Scientist: The target is an archaeal DUF86 domain-containing protein: MQKSYEVLDKIKELRNLSNEIEKRLEKDGLSITNIPKEQLFNHNIKNIIGAMEGLLRNEPQERHVIRLEKEIPDAYNNINKIKESAPGRLNSVHLDNIKDLVTFLEKAYPRL

The starting binder is this nanobody: EVQLVESGGGLVQAGGSLRLSCVASGIIVSNYRLAWYRQPPGNERDWVATIDGSRTLYADSVKGRFTVSRDNAKNTLYLQMNSLEPEDTATYYCWDKDSHIWGQGTLVTVSS

Folding the sequences together gives this model.
Amino acid sequence: MQKSYEVLDKIKELRNLSNEIEKRLEKDGLSITNIPKEQLFNHNIKNIIGAMEGLLRNEPQERHVIRLEKEIPDAYNNINKIKESAPGRLNSVHLDNIKDLVTFLEKAYPRL
Amino acid sequence: EVQLVESGGGLVQAGGSLRLSCVASGIIVSNYRLAWYRQPPGNERDWVATIDGSRTLYADSVKGRFTVSRDNAKNTLYLQMNSLEPEDTATYYCWDKDSHIWGQGTLVTVSS
């Protein structure tokens, strides 16, 4: 119970950060058309959230575990690519917070 | 610094076997969280297997044919691949979940 509550809070935080990134990409307009890695990154994060929520709802577990094993390394790679490629386009503190949340969820899901 | 070095790849006939190794160095570890991924030519990287403590997980496509194991004294992750099929042709990577470091990859080619 306590661990499930904590995981739900972290999912909510991650969703909020992903939504903020999406808003910034839409606001910049030209950035979205010129920086597909940020769009891929947001899709990647939403897939992690969906798989975590599926595990918490006790849906068929193997499909969600497979999704997490694929998406999580991609998320770390995408964060690194975004930090390296364009100064100031996405908030680096924001990306670090997402990295920490993804790491928390990655360590938590095998115990769900 | 963390380094992962894969080896053991090569050309093998369908139905054959190979054992891949991933040697980790440059870190102080008591319990690696490691995984194998593969990237078929011209395709996305796919998850193959994970070892996390005593827990092992396998993608459906390799269950019963592949076995992951670890020698902690040698900081080495193994992937035993049996009953190889042409669809197993890929560059195989190991990945450290804690440092987010990838190895350079080792190519496995399975001919029919």

Colleague: All the structures and mutation effects here are computational predictions, not measurements.

Scientist: Numbering sequentially along each chain, the first trial makes Arg55Lys in the binder's CDR2 loop and Lys97Arg in CDR3. Arg55 rests on target Pro110 and hydrogen-bonds to its backbone, while Lys97 forms salt bridges with target Glu69 and Glu106. What happens?

Colleague: Predicted binding is far weaker, with no reliable placement on the target. Both mutations keep the positive charge, so charge alone is apparently not enough. The starting design remains the parent, the best design so far.

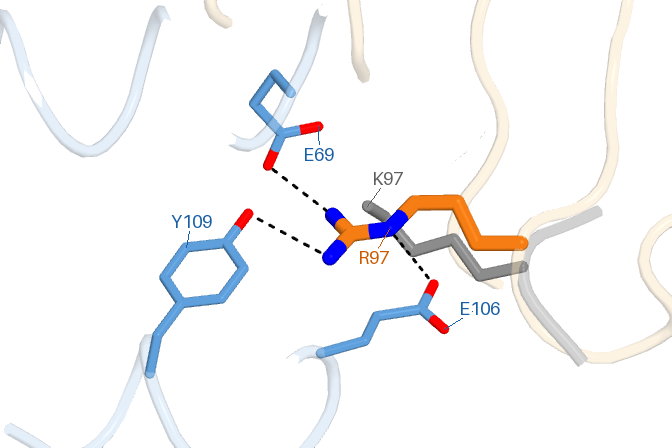
Lys97Arg beside target Glu69, Glu106 and Tyr109, with the old side chain gray, the new one orange and target residues blue. The close-ups each come from a single predicted structure, whose polar contacts are dashed; the description keeps to bonds found in a majority of the models.

Scientist: Next comes Arg55Asn, at that same Pro110 contact, with Tyr58Phe, at a CDR2 residue that only grazes target Glu62.

Colleague: This ranks worse, and its pose is uncertain. Asparagine may be too short to reach Pro110, but position 58 also loses its hydroxyl, and either could be responsible.

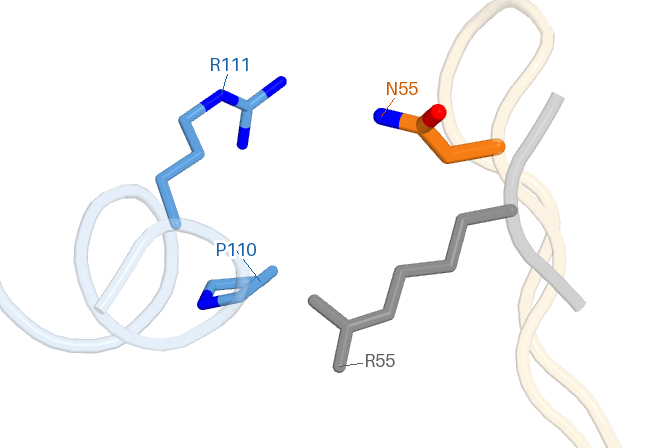
Arg55Asn beside target Pro110 and Arg111.

Scientist: What about Tyr58Trp, near target Glu62, together with Lys97Arg, between target Glu69 and Glu106?

Colleague: That design is expected to be a far stronger binder and becomes the parent. Arg97 keeps both salt bridges, and Trp58 still only brushes Glu62. New packing appears elsewhere: binder Trp47, Leu57 and Trp95 meet target Val65, Tyr109 and Ile72, respectively. The nanobody may sit more snugly, though this trial alone cannot credit either mutation.

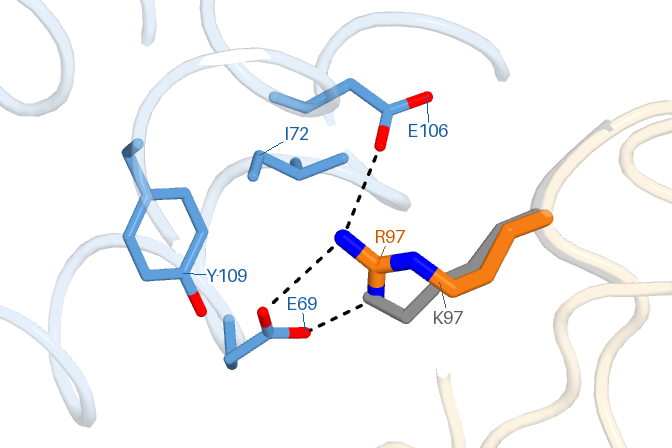
Lys97Arg among target Glu69, Ile72, Glu106 and Tyr109.

Scientist: Suppose Trp58 stays, and Arg97Lys returns lysine to those two target glutamates.

Colleague: Computed binding goes down, so Arg97 is retained. Lysine makes both salt bridges, but binder Leu57 loses target Tyr109 and binder Trp95 loses target Ile72. With Trp58 present, arginine's longer reach and broad guanidinium group may bridge the glutamates at a spacing that lets those other residues pack.

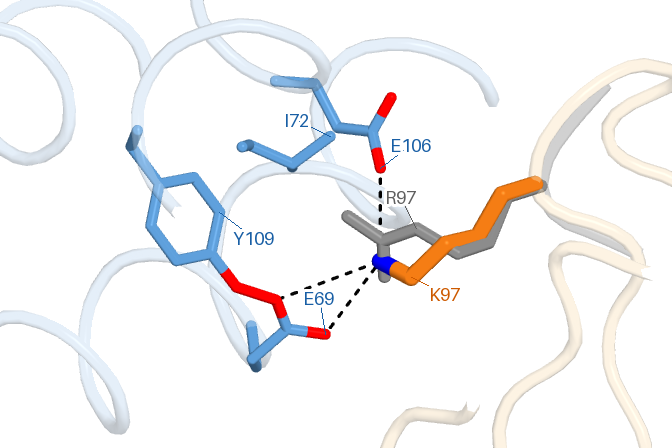
Arg97Lys among target Glu69, Ile72, Glu106 and Tyr109.

Scientist: Leu57, in CDR2, lies against target Tyr109. How does Leu57Tyr fare?

Colleague: It ranks far worse, and no dependable complex emerges. A larger, rigid ring probably fits poorly where the leucine sits.

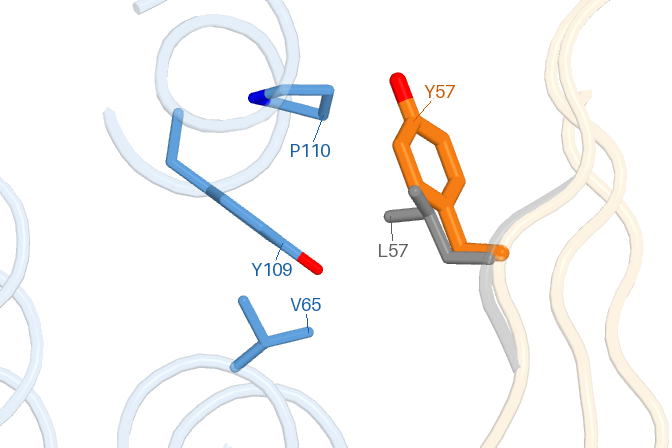
Leu57Tyr overlaid on the parent's pose, near target Val65, Tyr109 and Pro110.

Scientist: Now Arg55Asn is paired with His100Tyr. Arg55 holds target Pro110, and His100, in CDR3, leans on target Tyr76.

Colleague: The pair is expected to hurt a great deal, and the pose is unresolved. Shortening residue 55 could cost the backbone hydrogen bond, while enlarging residue 100 could crowd Tyr76. The effects can't be separated.

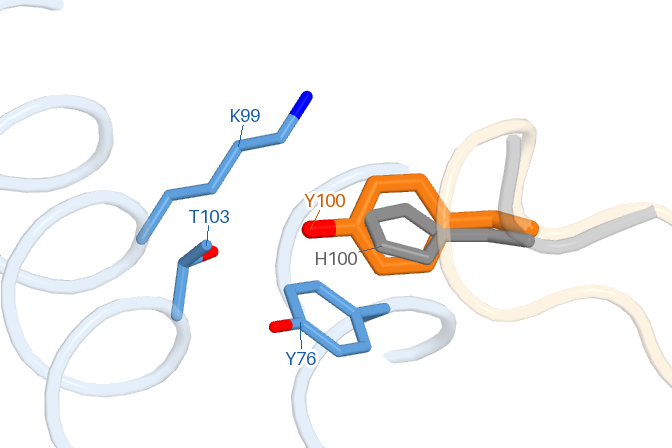
His100Tyr overlaid on the parent's pose, near target Tyr76, Lys99 and Thr103.

Scientist: And Thr50Tyr? That CDR2 threonine touches target Glu69 and hydrogen-bonds to it.

Colleague: Computed binding drops sharply, leaving no trustworthy contacts to inspect. Tyrosine also has a hydroxyl, but carries it much farther from the backbone, so it probably overshoots the glutamate.

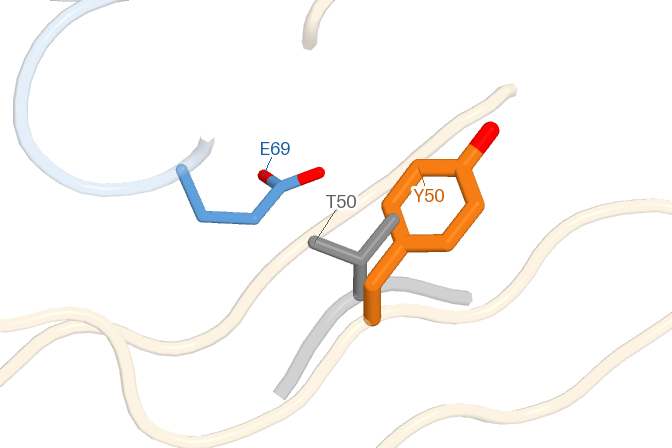
Thr50Tyr overlaid on the parent's pose, beside target Glu69.

Scientist: Take Arg33Ser with Leu57Ile. Arg33, in CDR1, forms a salt bridge with target Glu106 and lies against the similarly charged target Lys107. Leu57 contacts target Tyr109.

Colleague: This is expected to be a much weaker binder, with no clear docking position. Serine cannot make the salt bridge, and isoleucine branches closer to the backbone than leucine, which could disturb packing. Either might contribute.

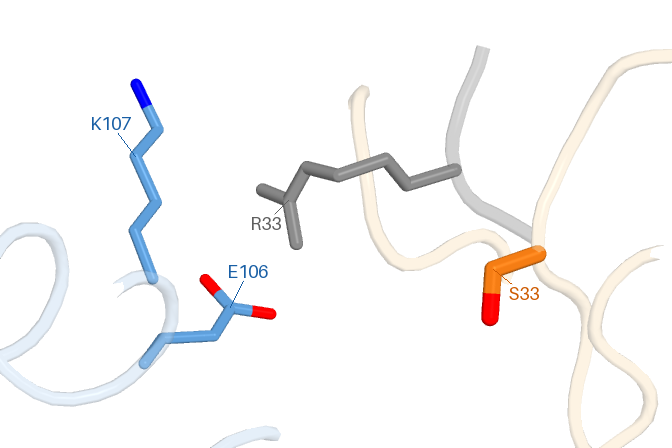
Arg33Ser beside target Glu106 and Lys107.

Scientist: What do Arg55Thr and Arg97Thr do together? One arginine meets target Pro110, and the other target Glu69 and Glu106.

Colleague: Predicted binding is much weaker, and the arrangement is uncertain. Threonine is short and neutral, so it probably replaces neither the reach at 55 nor the charge at 97.

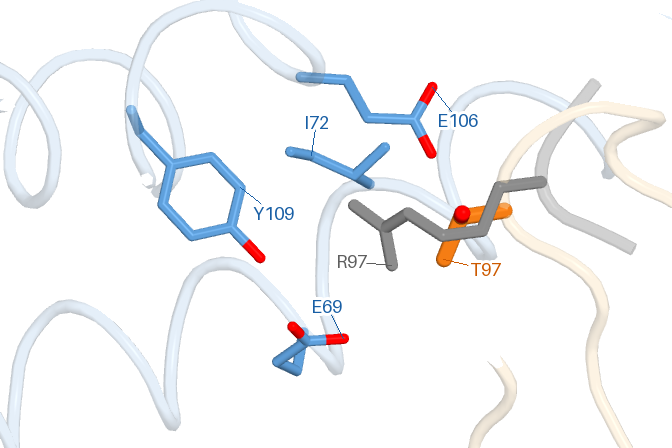
Arg97Thr among target Glu69, Ile72, Glu106 and Tyr109.

Scientist: How about Arg33Ser alone, opposite target Glu106 and Lys107?

Colleague: It ranks far worse and cannot be placed reliably, so the serine is damaging even without Leu57Ile. Arginine's salt bridge and packing seem to outweigh any repulsion from Lys107.

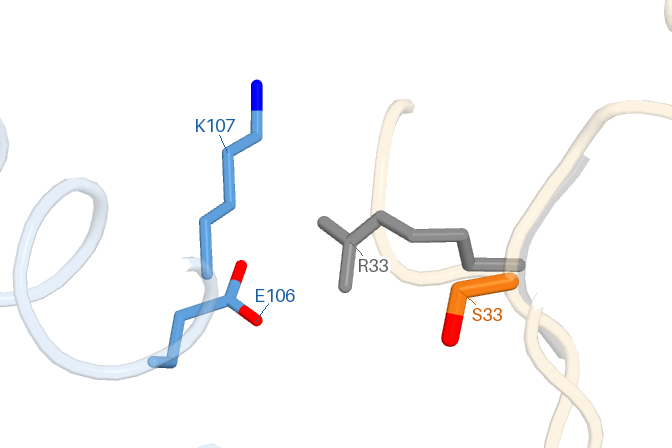
Arg33Ser overlaid on the parent's pose, beside target Glu106 and Lys107.

Scientist: Arg33Ile with Arg55Pro changes that same residue and the one on target Pro110. What follows?

Colleague: Computed binding falls steeply, without a credible pose. Isoleucine offers packing but no charge for Glu106, while proline cannot donate a hydrogen bond and may bend CDR2. Their shares of the loss are unknown.

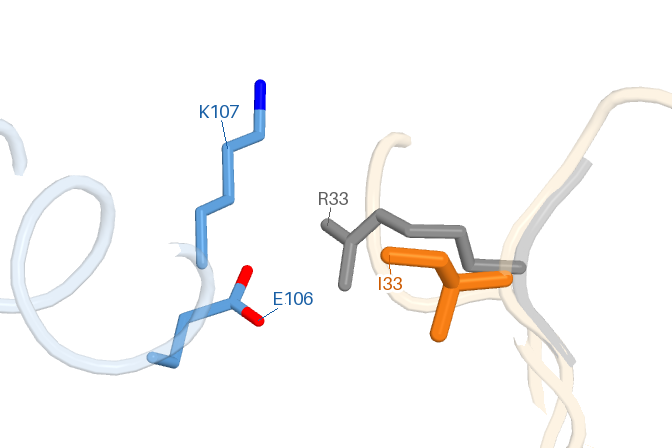
Arg33Ile overlaid on the parent's pose, beside target Glu106 and Lys107.

Scientist: Trp95, in CDR3, covers target Ile72, Pro73 and Tyr76. What does Trp95Met do?

Colleague: It is expected to hurt badly, and the binder's position becomes unclear. Methionine is hydrophobic too, but its thin, flexible chain probably can't cover this patch as a flat indole ring does.

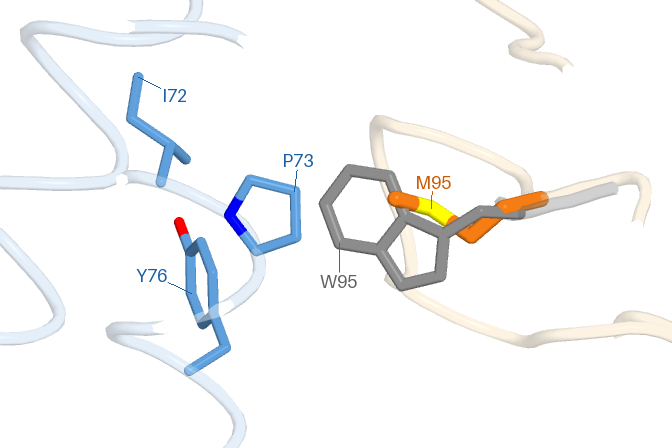
Trp95Met beside target Ile72, Pro73 and Tyr76.

Scientist: Next is Arg55Lys by itself, where arginine touches target Pro110 and bonds to its backbone.

Colleague: Predicted binding is stronger, and Lys55 joins Trp58 and Arg97 in the parent. Lysine makes the same contacts, so they don't explain the gain. This design differs from the first trial's only by Trp58, yet ranks far better. Position 58 therefore matters in this combination despite hardly touching the target, perhaps by shaping CDR2.

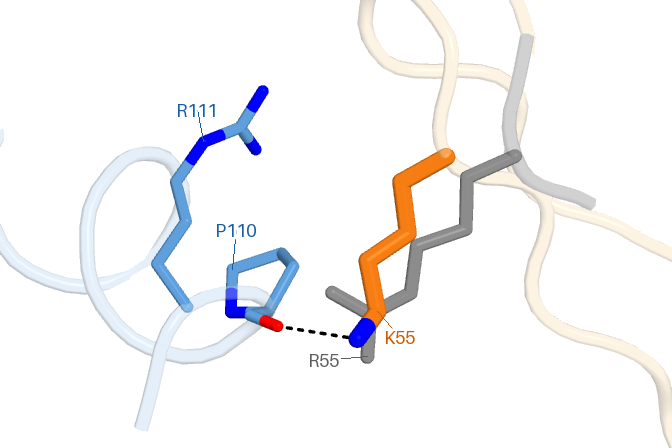
Arg55Lys beside target Pro110 and Arg111.

Scientist: In CDR3, Asp98 just grazes target Lys107, and His100 rests on target Tyr76. What about Asp98Tyr with His100Ile?

Colleague: The design ranks far below the new parent and has no settled pose. Losing a negative charge near Lys107 could matter, as could losing the ring against Tyr76.

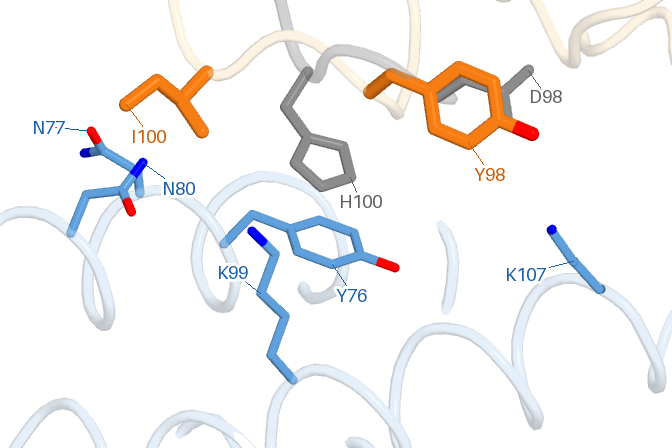
Asp98Tyr and His100Ile overlaid on the parent's pose, near target Tyr76, Asn77, Asn80, Lys99 and Lys107.

Scientist: Consider Arg33Gly with Ala59Pro. Arg33 meets target Glu106 and Lys107, while Ala59, in CDR2, scarcely reaches target Glu62.

Colleague: Predicted binding is far weaker. Gly33 has no consistent contact, and binder Lys55 and Trp95 lose their packing on target Pro110 and Ile72, respectively. There are gains too: Pro59 touches target Ile66, binder Arg97 adds packing and a hydrogen bond to the backbone of target Glu106, and binder Asp98 forms a salt bridge with Lys107. These apparently don't compensate, so new contacts alone are a poor guide.

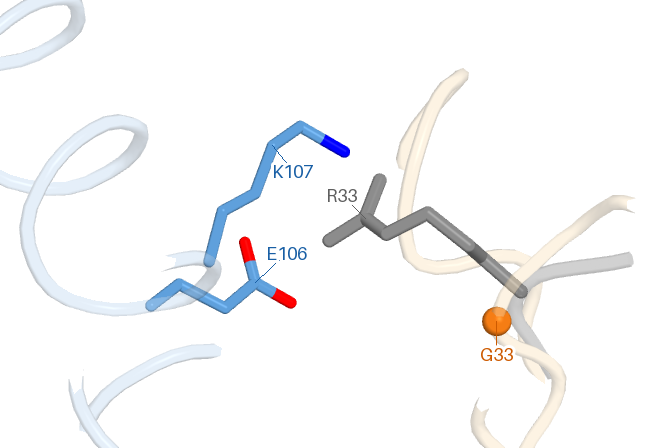
Arg33Gly beside target Glu106 and Lys107.

Scientist: And Leu57Val with Arg97Ala? In this parent, Leu57 lies on target Tyr109 and Pro110, and Arg97 still bridges the two target glutamates.

Colleague: Together they are expected to hurt greatly, and no convincing complex forms. Both side chains shrink, plausibly loosening the packing and leaving the glutamates without their shared positive partner.

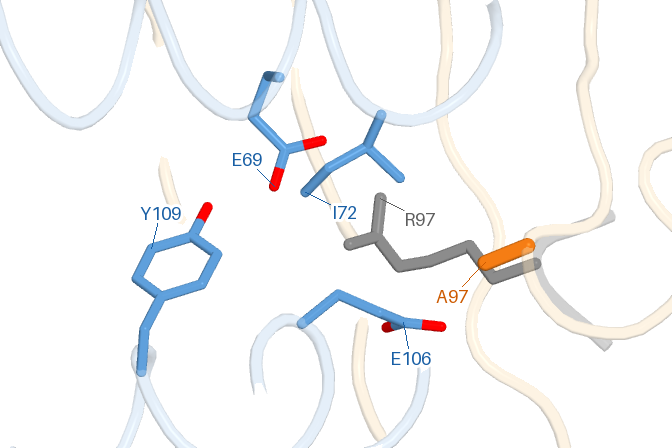
Arg97Ala overlaid on the parent's pose, among target Glu69, Ile72, Glu106 and Tyr109.

Scientist: Then there is Arg33His with Asp52Glu. Arg33 pairs with target Glu106, and Asp52, in CDR2, holds target Arg111 through a salt bridge and a backbone hydrogen bond.

Colleague: Computed binding goes down a long way, and the geometry is uncertain. Histidine is shorter than arginine and mostly neutral, while glutamate carries its charge farther out than aspartate. Either salt bridge could suffer.

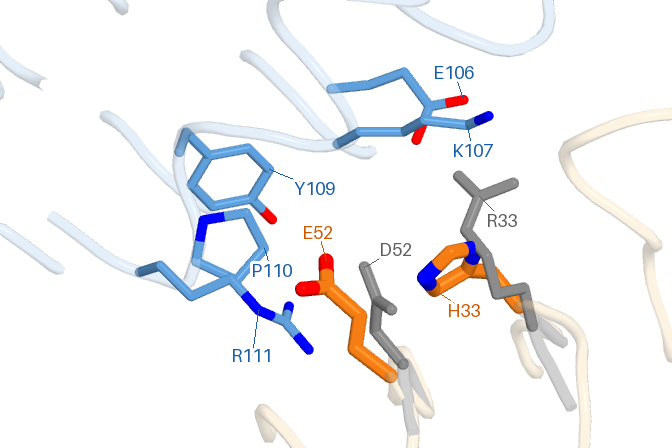
Asp52Glu and Arg33His overlaid on the parent's pose, near target Glu106, Lys107, Tyr109, Pro110 and Arg111.

Scientist: What does Thr50Tyr do with Lys55 present? The threonine still hydrogen-bonds to target Glu69.

Colleague: Again it ranks far worse, with no reliable placement. The same result in both parents suggests there is little room here.

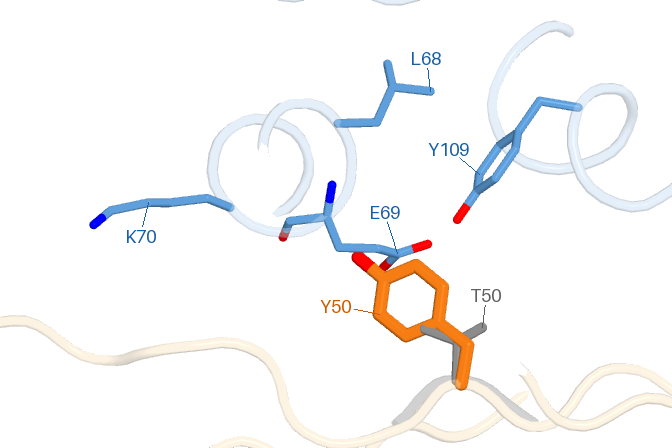
Thr50Tyr overlaid on the parent's pose, near target Leu68, Glu69, Lys70 and Tyr109.

Scientist: And Arg97Tyr, at the bridge between target Glu69 and Glu106?

Colleague: That is expected to be a far weaker binder, and its contacts can't be assigned. Tyrosine can donate a hydrogen bond, but two nearby carboxylates probably need a positive charge.

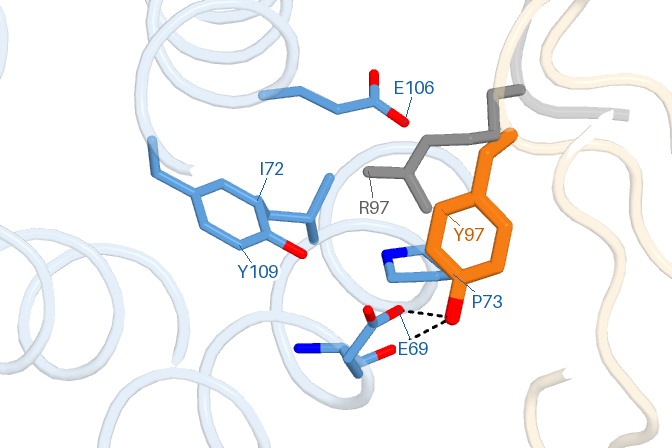
Arg97Tyr among target Glu69, Ile72, Pro73, Glu106 and Tyr109.

Scientist: Which design is best overall?

Colleague: The one carrying Arg55Lys, Tyr58Trp and Lys97Arg. It ranks far better than the start, and its interface is predicted with moderate confidence. Its sequence is: EVQLVESGGGLVQAGGSLRLSCVASGIIVSNYRLAWYRQPPGNERDWVATIDGSKTLWADSVKGRFTVSRDNAKNTLYLQMNSLEPEDTATYYCWDRDSHIWGQGTLVTVSS

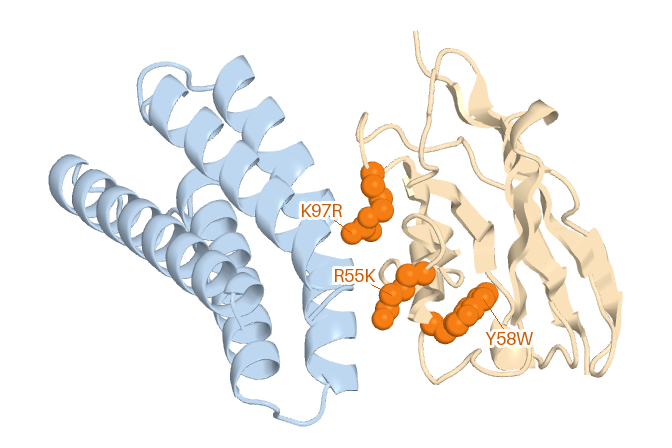
The final complex, with the target pale blue, the binder pale orange and side chains that differ from the start as orange spheres.

Scientist: So what does this target want from a binder?

Colleague: The predictions favor long, positive side chains facing its helical glutamates: Arg97 between target Glu69 and Glu106, and Arg33 on Glu106. They also favor well-fitted hydrophobic packing, with broad Trp95 over target Ile72, Pro73 and Tyr76, and Leu57 against target Tyr109 and Pro110. Small, polar Thr50 suits Glu69, and Lys55 suits the Pro110 backbone, although the Lys55 and Arg97 combination is favored with Trp58 and not with Tyr58.

The modelled interface also uses the binder's framework: Tyr37, Trp47 and Trp102 lie along the target from Val65 to Pro73, while Glu44 and Arg45 pair with target Lys70 and Asp74. None of those is mutated here. Binder Asp52, on target Arg111, and His100, on target Tyr76, change only alongside other residues, so their own importance is less certain.

The predictions argue against removing the charge at binder positions 33 or 97, putting bulky tyrosine at 50 or 57, or trading the ring at 95 for methionine. Short residues at 55 also fare poorly, though they appear only in paired mutations.